Q: What surface of the target does this nanobody cover?

A: A mostly helical face of Ventricular zone expressed PH domain containing 1, combining nonpolar and charged side chains beside an acidic loop. All structures and binding effects here are computed and have not been tested experimentally.

Q: The target sequence is: MHQLFSLVLGQRDLSRAGDLFSLEDVDIEDCLSQALDQIKAISCSADYLTSDNDQAVVEICITRITTAIRETGSIEKHSAALVALWESCLEHKLTPPGESTEDTPHAKIASDITSCILQNYSCPSVMTLAVPVAVRFLQRGNKELSRNMSSYLSLAAMAKADLLSDHAEAVTLSVLGEMFCRAVVLQSFSR

The starting nanobody is: QVQLVESGGGMVQPGGSLRLSCAASGFTVKKNWMSWVRRAPGKGPEWVSTISSYLGETYYADSVKGRFTISRDNAKNTLYLQMNSLKPEDTALYYCARSRGGYFDILFFIHWGQGTQVTVSS

Predicted complex (target, then binder):
Amino acid sequence: MHQLFSLVLGQRDLSRAGDLFSLEDVDIEDCLSQALDQIKAISCSADYLTSDNDQAVVEICITRITTAIRETGSIEKHSAALVALWESCLEHKLTPPGESTEDTPHAKIASDITSCILQNYSCPSVMTLAVPVAVRFLQRGNKELSRNMSSYLSLAAMAKADLLSDHAEAVTLSVLGEMFCRAVVLQSFSR
Amino acid sequence: QVQLVESGGGMVQPGGSLRLSCAASGFTVKKNWMSWVRRAPGKGPEWVSTISSYLGETYYADSVKGRFTISRDNAKNTLYLQMNSLKPEDTALYYCARSRGGYFDILFFIHWGQGTQVTVSS
């Protein structure tokens, strides 16, 4: 893994996290999956929810990684690690407690990755990995994540309807909760 | 509850300046990507500018680069857009938005304000 990524993630070094943006995308492209795996380990640790430092480091690194994926067009190479981190957010609290409207730390991770997934909605290798996870977010996500998953599943259905047929029941149940979602995902299964 | 309240719009002559403000409540501006989007009469939404979470890196549409400056005051939880050298083409309803995953993806703007009107005419 690129030395600066190893330092920032290995030491949780917030003071160096911004320096990642001085690197060329092509110089870090090969290490993005390893960096995503380390972010998953950090975000799943017991101390993550109370560490403002670690949350800021993770946010900055995810931004750097998703930017590099977009600029190099390399999502297929890193989709397994990206979706694994995305899916891991489902094991954590995605709705804020009580009256708070601030996103939970894992909801922020999930939302940042969702943007990258949506930008690549028509890529079959990404769709194969992402669609089952998107269905889980549709059911278990906060209101905003559920709305975004409805959008993703609608776009994916327009591109590859046969992949959604394996999840027909989950999509049907999601339509019943339409007050949280705007998508007409059920239409994809009629095609 | 999340609220975004824009202000500072108005009527100004070409070459003039305005400063837009967006007071945010219900979330922390520093921890979020924040954007300005505008909608000119008869046109769809156009991304104007974005400021990144934490680091505060700034991004601009080519049409406003060098004339507009996005900034934030984290203590006041407020986003700003300083607009200089205004042109009639800048006439639009300006929205601040809480956004996701980058400065170019308006599909993921999750909360929007009511907008503030900017009119540039002689």
């Amino acid at each position: 893994m690129h030395q600066l990524f190893s330092l920032v993630l290995g030491q949780r070094d917030l003071s160096r996290a911004g320096d990642l943006f001085s690197l060329e995308d092509v110089d870090i492209e090969d290490c993005l999956s390893q960096a995503l795996d380390q972010i998953k380990a950090i975000s799943c640790s017991a101390d993550y929810l109370t560490s403002d430092n670690d949350q800021a480091v993770v946010e900055i690194c995810i931004t750097r990684i998703t930017t590099a994926i977009r600029e190099t067009g390399s999502i297929e190479k890193h989709s397994a690690a990206l979706v694994a981190l995305w899916e891991s957010c489902l094991e954590h609290k995605l709705t804020p407690p009580g009256e708070s409207t601030e996103d939970t730390p894992h909801a922020k991770i999930a939302s940042d990755i969702t943007s990258c997934i949506l930008q690549n909605y028509s890529c079959p290798s990404v769709m194969t990995l992402a669609v089952p996870v998107a269905v889980r977010f549709l059911q278990r996500g906060n209101k905003e994540l559920s709305r975004n998953m409805s959008s993703y599943l609608s776009l994916a259905a327009m591109a590859k309807a046969d992949l959604l047929s394996d999840h027909a029941e989950a999509v049907t149940l999601s339509v019943l909760g339409e007050m949280f979602c705007r998508a007409v995902v059920l239409q994809s299964f009629s095609r | 509850q999340v609220q975004l309240v824009e202000s500072g719009g108005g009527m100004v002559q070409p070459g003039g300046s305005l400063r837009l403000s967006c007071a945010a409540s219900g979330f922390t501006v520093k921890k979020n990507w924040m954007s300005w989007v505008r909608r000119a009469p008869g046109k769809g939404p156009e991304w104007v500018s974005t400021i990144s979470s934490y680091l505060g890196e700034t991004y601009y549409a080519d049409s406003v680069k060098g004339r507009f400056t996005i900034s934030r005051d984290n203590a006041k939880n407020t986003l700003y857009l300083q607009m200089n050298s205004l042109k009639p083409e800048d006439t639009a309803l300006y929205y601040c938005a809480r956004s996701r995953g980058g400065y170019f993806d308006i599909l993921f703007f999750i909360h929007w304000g009511q907008g503030t009107q900017v009119t540039v005419s002689s």

Numbering runs sequentially along each chain, without an antibody scheme. What does the binder replacement pair K31H+L55I do?

A: Predicted binding is much weaker. Originally, the backbone of K31 in CDR1 hydrogen-bonds to target K108, and L55 in CDR2 rests against target G18, F21 and I60. This candidate cannot be placed reliably, and neither replacement can be blamed alone.

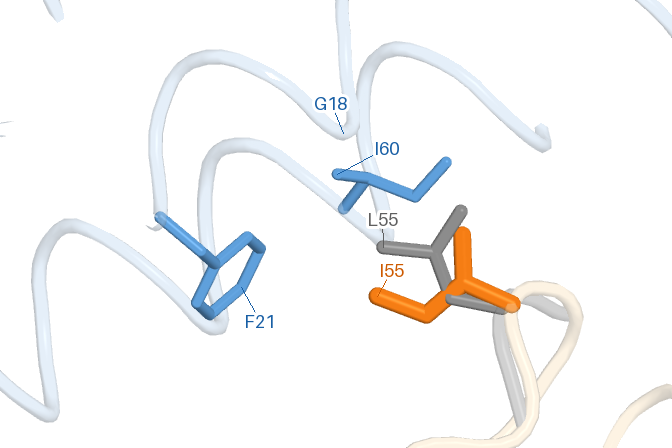
L55I laid onto the earlier pose, with the old side chain gray, the new one orange, and target G18, F21 and I60 blue. Throughout, dashed lines are the polar contacts of just the one model drawn; the text goes by what most predictions agree on, which may be fewer bonds.

Q: What about R98S in CDR3?

A: Predicted affinity falls. R98 forms a salt bridge with target D103, which neutral serine cannot do. Losing the charge may matter, though no dependable pose shows it.

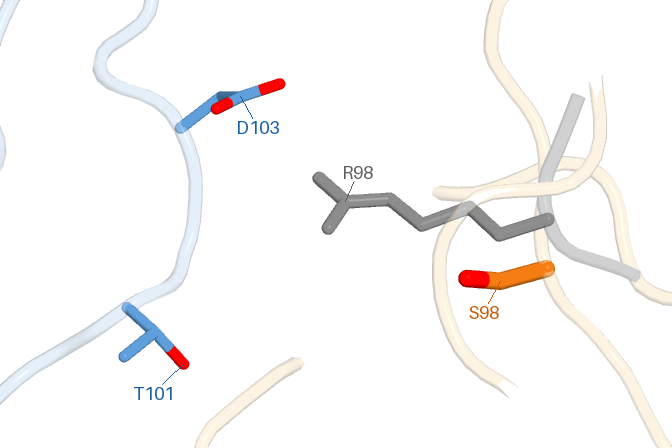
R98S beside target T101 and D103.

Q: And Y54V in CDR2?

A: It is predicted to diminish binding greatly. Y54 lies against target A56, E59 and I60, a patch valine is probably too short to span. The pose becomes uncertain, and the start remains the running best.

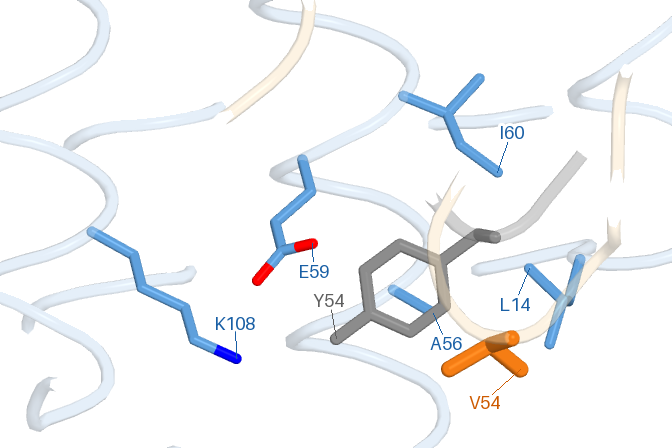
Y54V near target A56, E59 and I60.

Q: How does L55I fare alone?

A: Predicted binding is stronger, making this the running best. Isoleucine still meets target G18, F21 and I60, but the pose shifts. Binder W33 gains a hydrogen bond to target D112, and framework V37 and R39 reach target F189, while binder R98 loses its salt bridge. Branching nearer the backbone may seat the loop differently. The earlier pair's loss now points to K31H, alone or in combination.

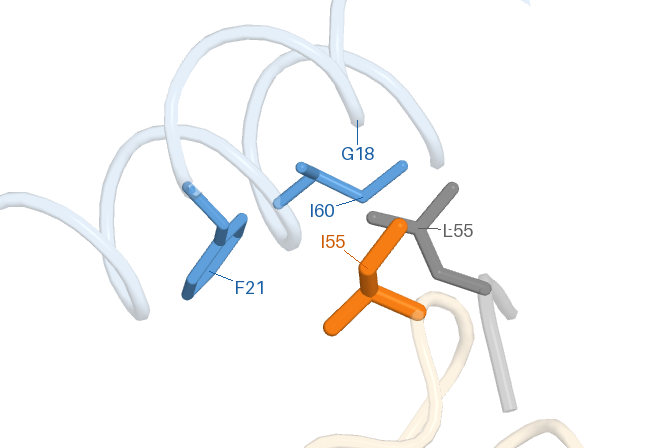
L55I with target G18, F21 and I60.

Q: Building on that, what does K31R+I55A do?

A: Predicted affinity is essentially unchanged, so K31 and I55 stay. R31 keeps the backbone bond to target K108, and A55 still touches target F21 and I60, though not G18. Framework contacts with target F189 disappear. A small nonpolar residue seems tolerable in this pairing.

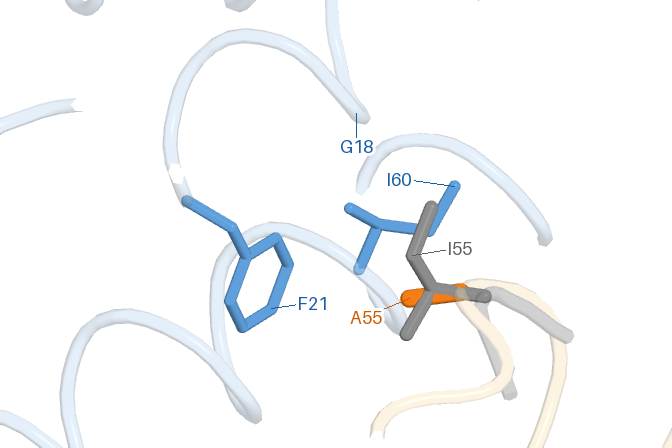
I55A with target G18, F21 and I60.

Q: And S53I in CDR2?

A: It is computed to be highly unfavorable, with no trustworthy pose. Serine's hydroxyl hydrogen-bonds to target E59. Isoleucine lacks that group, and its bulk may crowd a polar spot.

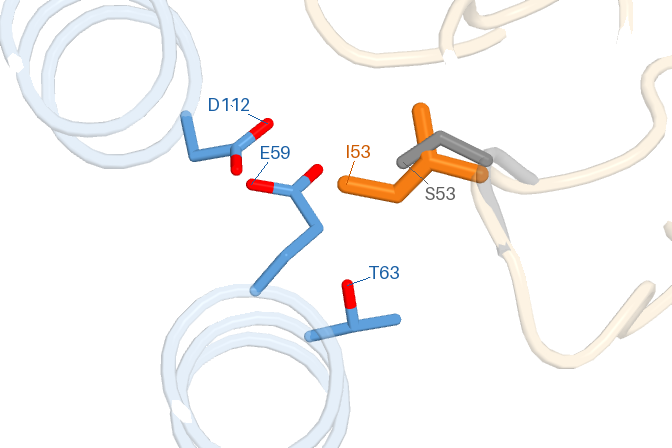
S53I laid onto the earlier pose, near target E59, T63 and D112.

Q: What happens with I106P+I110S in CDR3?

A: Predicted affinity rises, and both are carried forward. P106 gives up isoleucine's contact with target F189, while S110 still touches target E144, perhaps as a more suitable polar neighbor. Binder R98 regains target D103, R100 meets target S111, and Y103 meets target Q119, although W33 and S53 lose hydrogen bonds. The two replacements' contributions cannot be separated.

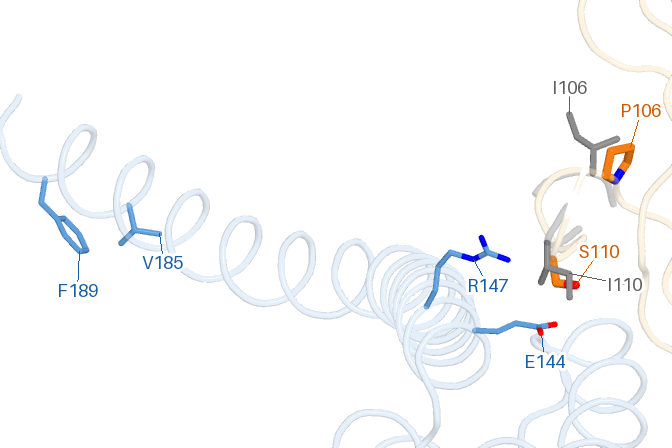
I106P+I110S with target E144, R147, V185 and F189.

Q: How about Y54K+F108Q?

A: Predicted binding is weaker, and the binder sits differently. K54 trades tyrosine's packing for a salt bridge to target D52 and a hydrogen bond to target Q55. In CDR3, F108 lies against target L118 and S151, whereas Q108 only grazes other residues. The new polar bonds apparently do not make up for two aromatic rings.

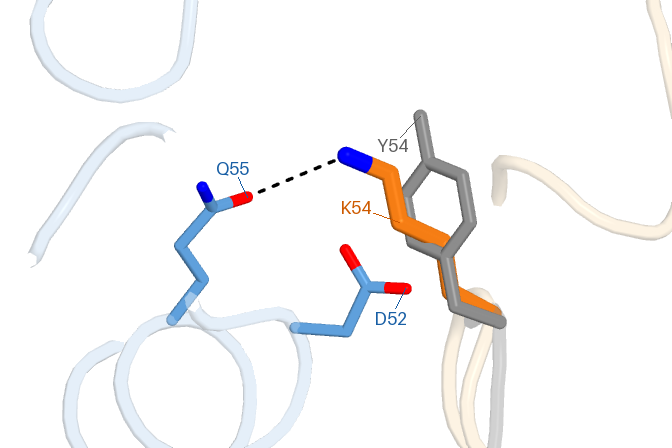
Y54K near target D52 and Q55, with the old binder laid onto the new pose.

Q: What does G101I in CDR3 do?

A: It is predicted to diminish binding. Glycine's backbone bonds to target D112; isoleucine's bonds to target S115 instead, and the residue presses against target I62, T63 and D112. Binder S53 recovers its hydrogen bond, but R98 loses target D103 and F108 loses target S151. Glycine's flexibility may be worth more than added packing.

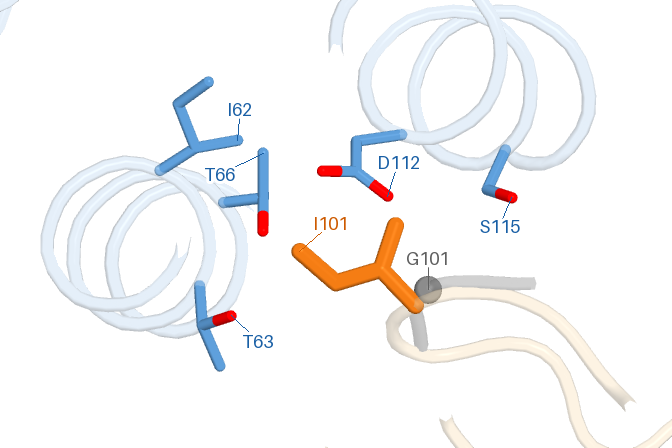
G101I among target I62, T63, D112 and S115.

Q: And F109D, in the same loop?

A: It is predicted to boost binding and joins the running best. F109's backbone bonds to target R147, while D109 has no stable partner, so local contacts do not explain the gain. It may come from a shifted pose, in which binder W33 meets target F21 and hydrogen-bonds to target T63, and I55 reaches target L14. Some contacts go, including R98's with target D103.

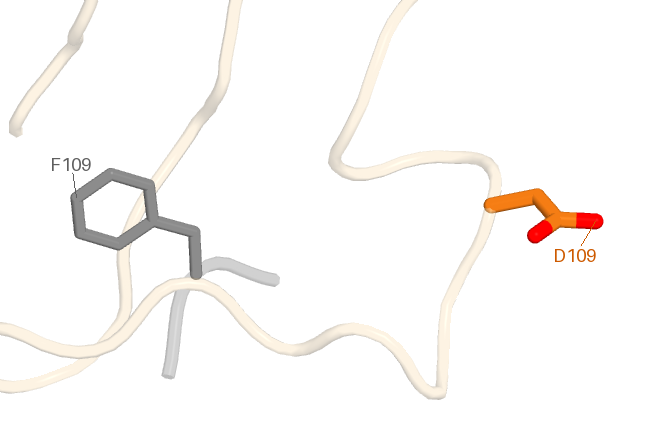
F109D with the old binder laid onto the new pose and no target residue close enough to draw.

Q: What comes of I55G+D105S?

A: Predicted affinity falls sharply. I55 nestles against target L14 and I60, whereas glycine merely brushes L14. In CDR3, D105's salt bridge to target R182 gives way to a serine hydrogen bond with target Q119, and the pose moves. Either loss could be responsible.

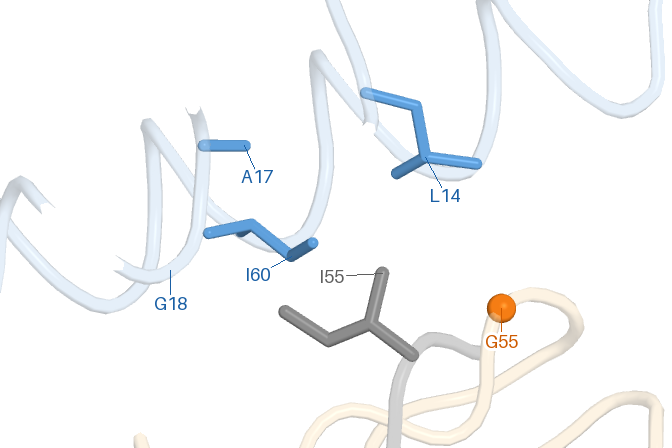
I55G near target L14, A17, G18 and I60.

Q: How does R100S in CDR3 compare?

A: It is computed to be unfavorable. Arginine forms salt bridges with target D103 and E144 and leans on target S111. Serine retains only the backbone bond to target S115, suggesting that this acidic site rewards reach and positive charge.

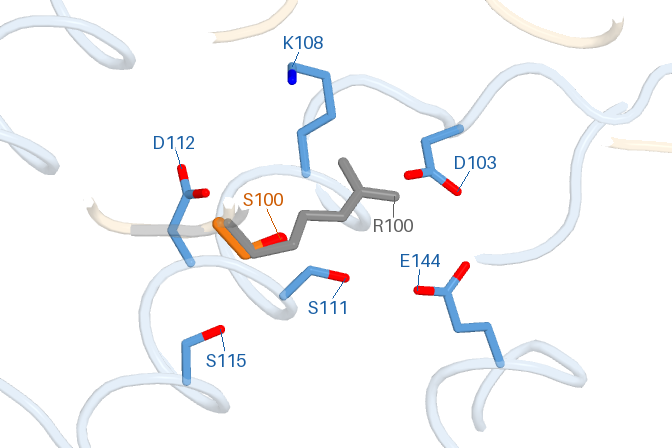
R100S with target D103, S111, S115 and E144.

Q: And R100Q+D105W?

A: Predicted binding is far weaker. In a shifted pose, Q100 only skims target S111 and E144, and W105 finds no lasting contact. Removing the salt bridges at both positions plausibly explains a larger drop than with R100S.

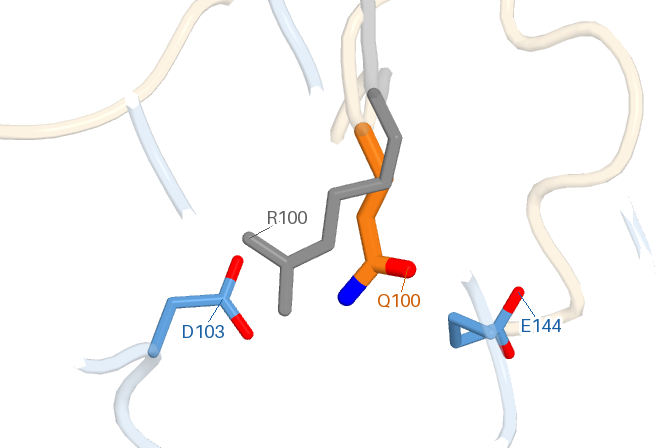
R100Q near target D103 and E144, with the old binder laid onto the new pose.

Q: What about P106S+L107F in CDR3?

A: Predicted affinity falls. Serine adds a hydrogen bond to target S115 where proline has no regular partner, but F107 loses leucine's backbone bond to target R147 as the pose shifts. Lost proline rigidity or added bulk could reshape the loop.

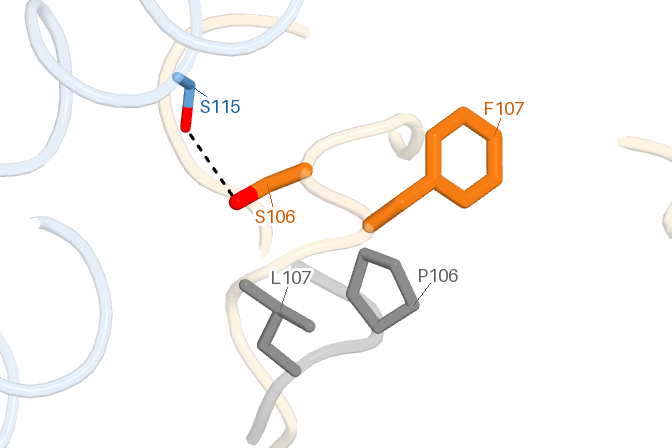
P106S+L107F near target S115, with the old binder laid onto the new pose.

Q: What is the effect of N32M+I55R?

A: The pair is computed to be strongly unfavorable and yields no reliable pose. N32 in CDR1 scarcely reaches target K108, while I55 sits on target L14 and I60. A charge probably suits that nonpolar patch poorly, but N32M may contribute.

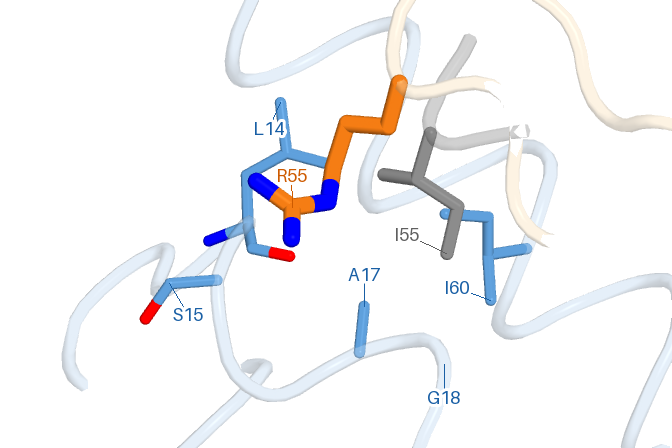
I55R near target L14, G18 and I60.

Q: And H111K in CDR3?

A: Predicted binding holds about level, so H111 stays. Histidine hardly contacts target E144, and lysine has no consistent partner, suggesting a peripheral position. The pose shifts and adds contacts, such as framework P45 with target F189, without clear benefit.

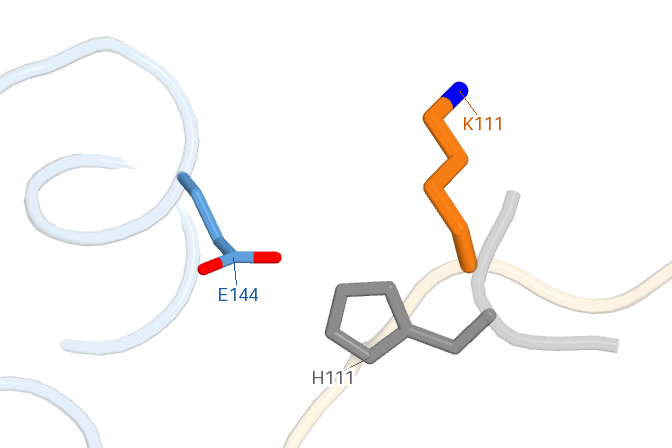
H111K beside target E144.

Q: How does F27R+T28K in CDR1 fare?

A: Predicted affinity falls steeply. F27 only grazes target E102, whereas R27 bonds to target T101's backbone and forms salt bridges with target D103 and E144. K28 keeps the backbone bond to target E102 but loses threonine's side-chain bond. As the pose shifts, binder R100 and G101 lose backbone bonds to target S115 and T66, respectively. Those losses may outweigh the new charge pairs.

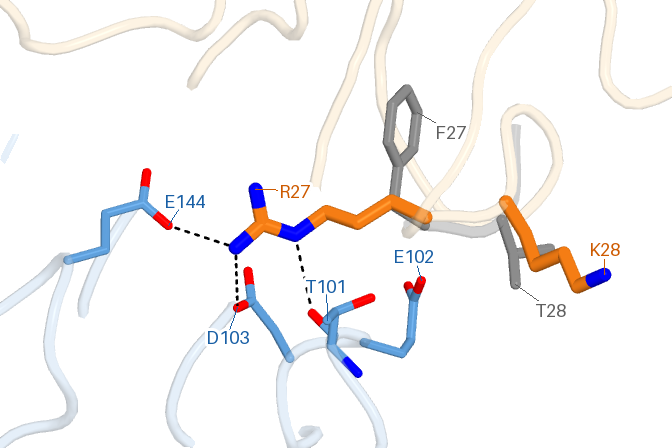
F27R+T28K with target T101, E102, D103 and E144.

Q: Which candidate is best overall?

A: The one carrying L55I+I106P+F109D+I110S. Its predicted binding is much stronger than the start's, and its interface is modeled with confidence.

Its sequence is: QVQLVESGGGMVQPGGSLRLSCAASGFTVKKNWMSWVRRAPGKGPEWVSTISSYIGETYYADSVKGRFTISRDNAKNTLYLQMNSLKPEDTALYYCARSRGGYFDPLFDSHWGQGTQVTVSS

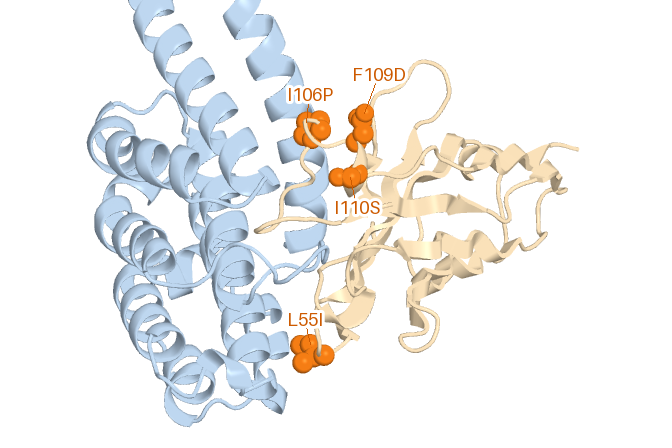
The whole final complex, with the target pale blue, the binder pale orange, and side chains that differ from the start as orange spheres.

Q: What does this target want from a binder?

A: The predictions favor nonpolar packing from CDR2, with aromatic Y54 against target A56 and E59, and branched I55 against target L14 and I60. In CDR3 they favor matched charges: long, positive R100 for target D103 and E144, and probably acidic D105 for target R182, though D105 changes only in pairs. They also favor keeping arginine at binder position 98, small serine at 53 and glycine at 101.

CDR1 adds hydrogen bonds from T28 to target E102 and from K31's backbone to target K108, while W33 lies against target F21, E59, T63 and F189. Binder D109 and the P106 and S110 pair seem to help indirectly.

The predictions argue against bulk at binder positions 53 and 101, losing the ring at 54, and neutralizing 98 or 100. Less certainly, they disfavor glycine or arginine at 55 and positive charges at 27 and 28 together. New contacts alone do not ensure stronger predicted binding, so judge each by what the rest of the interface gives up.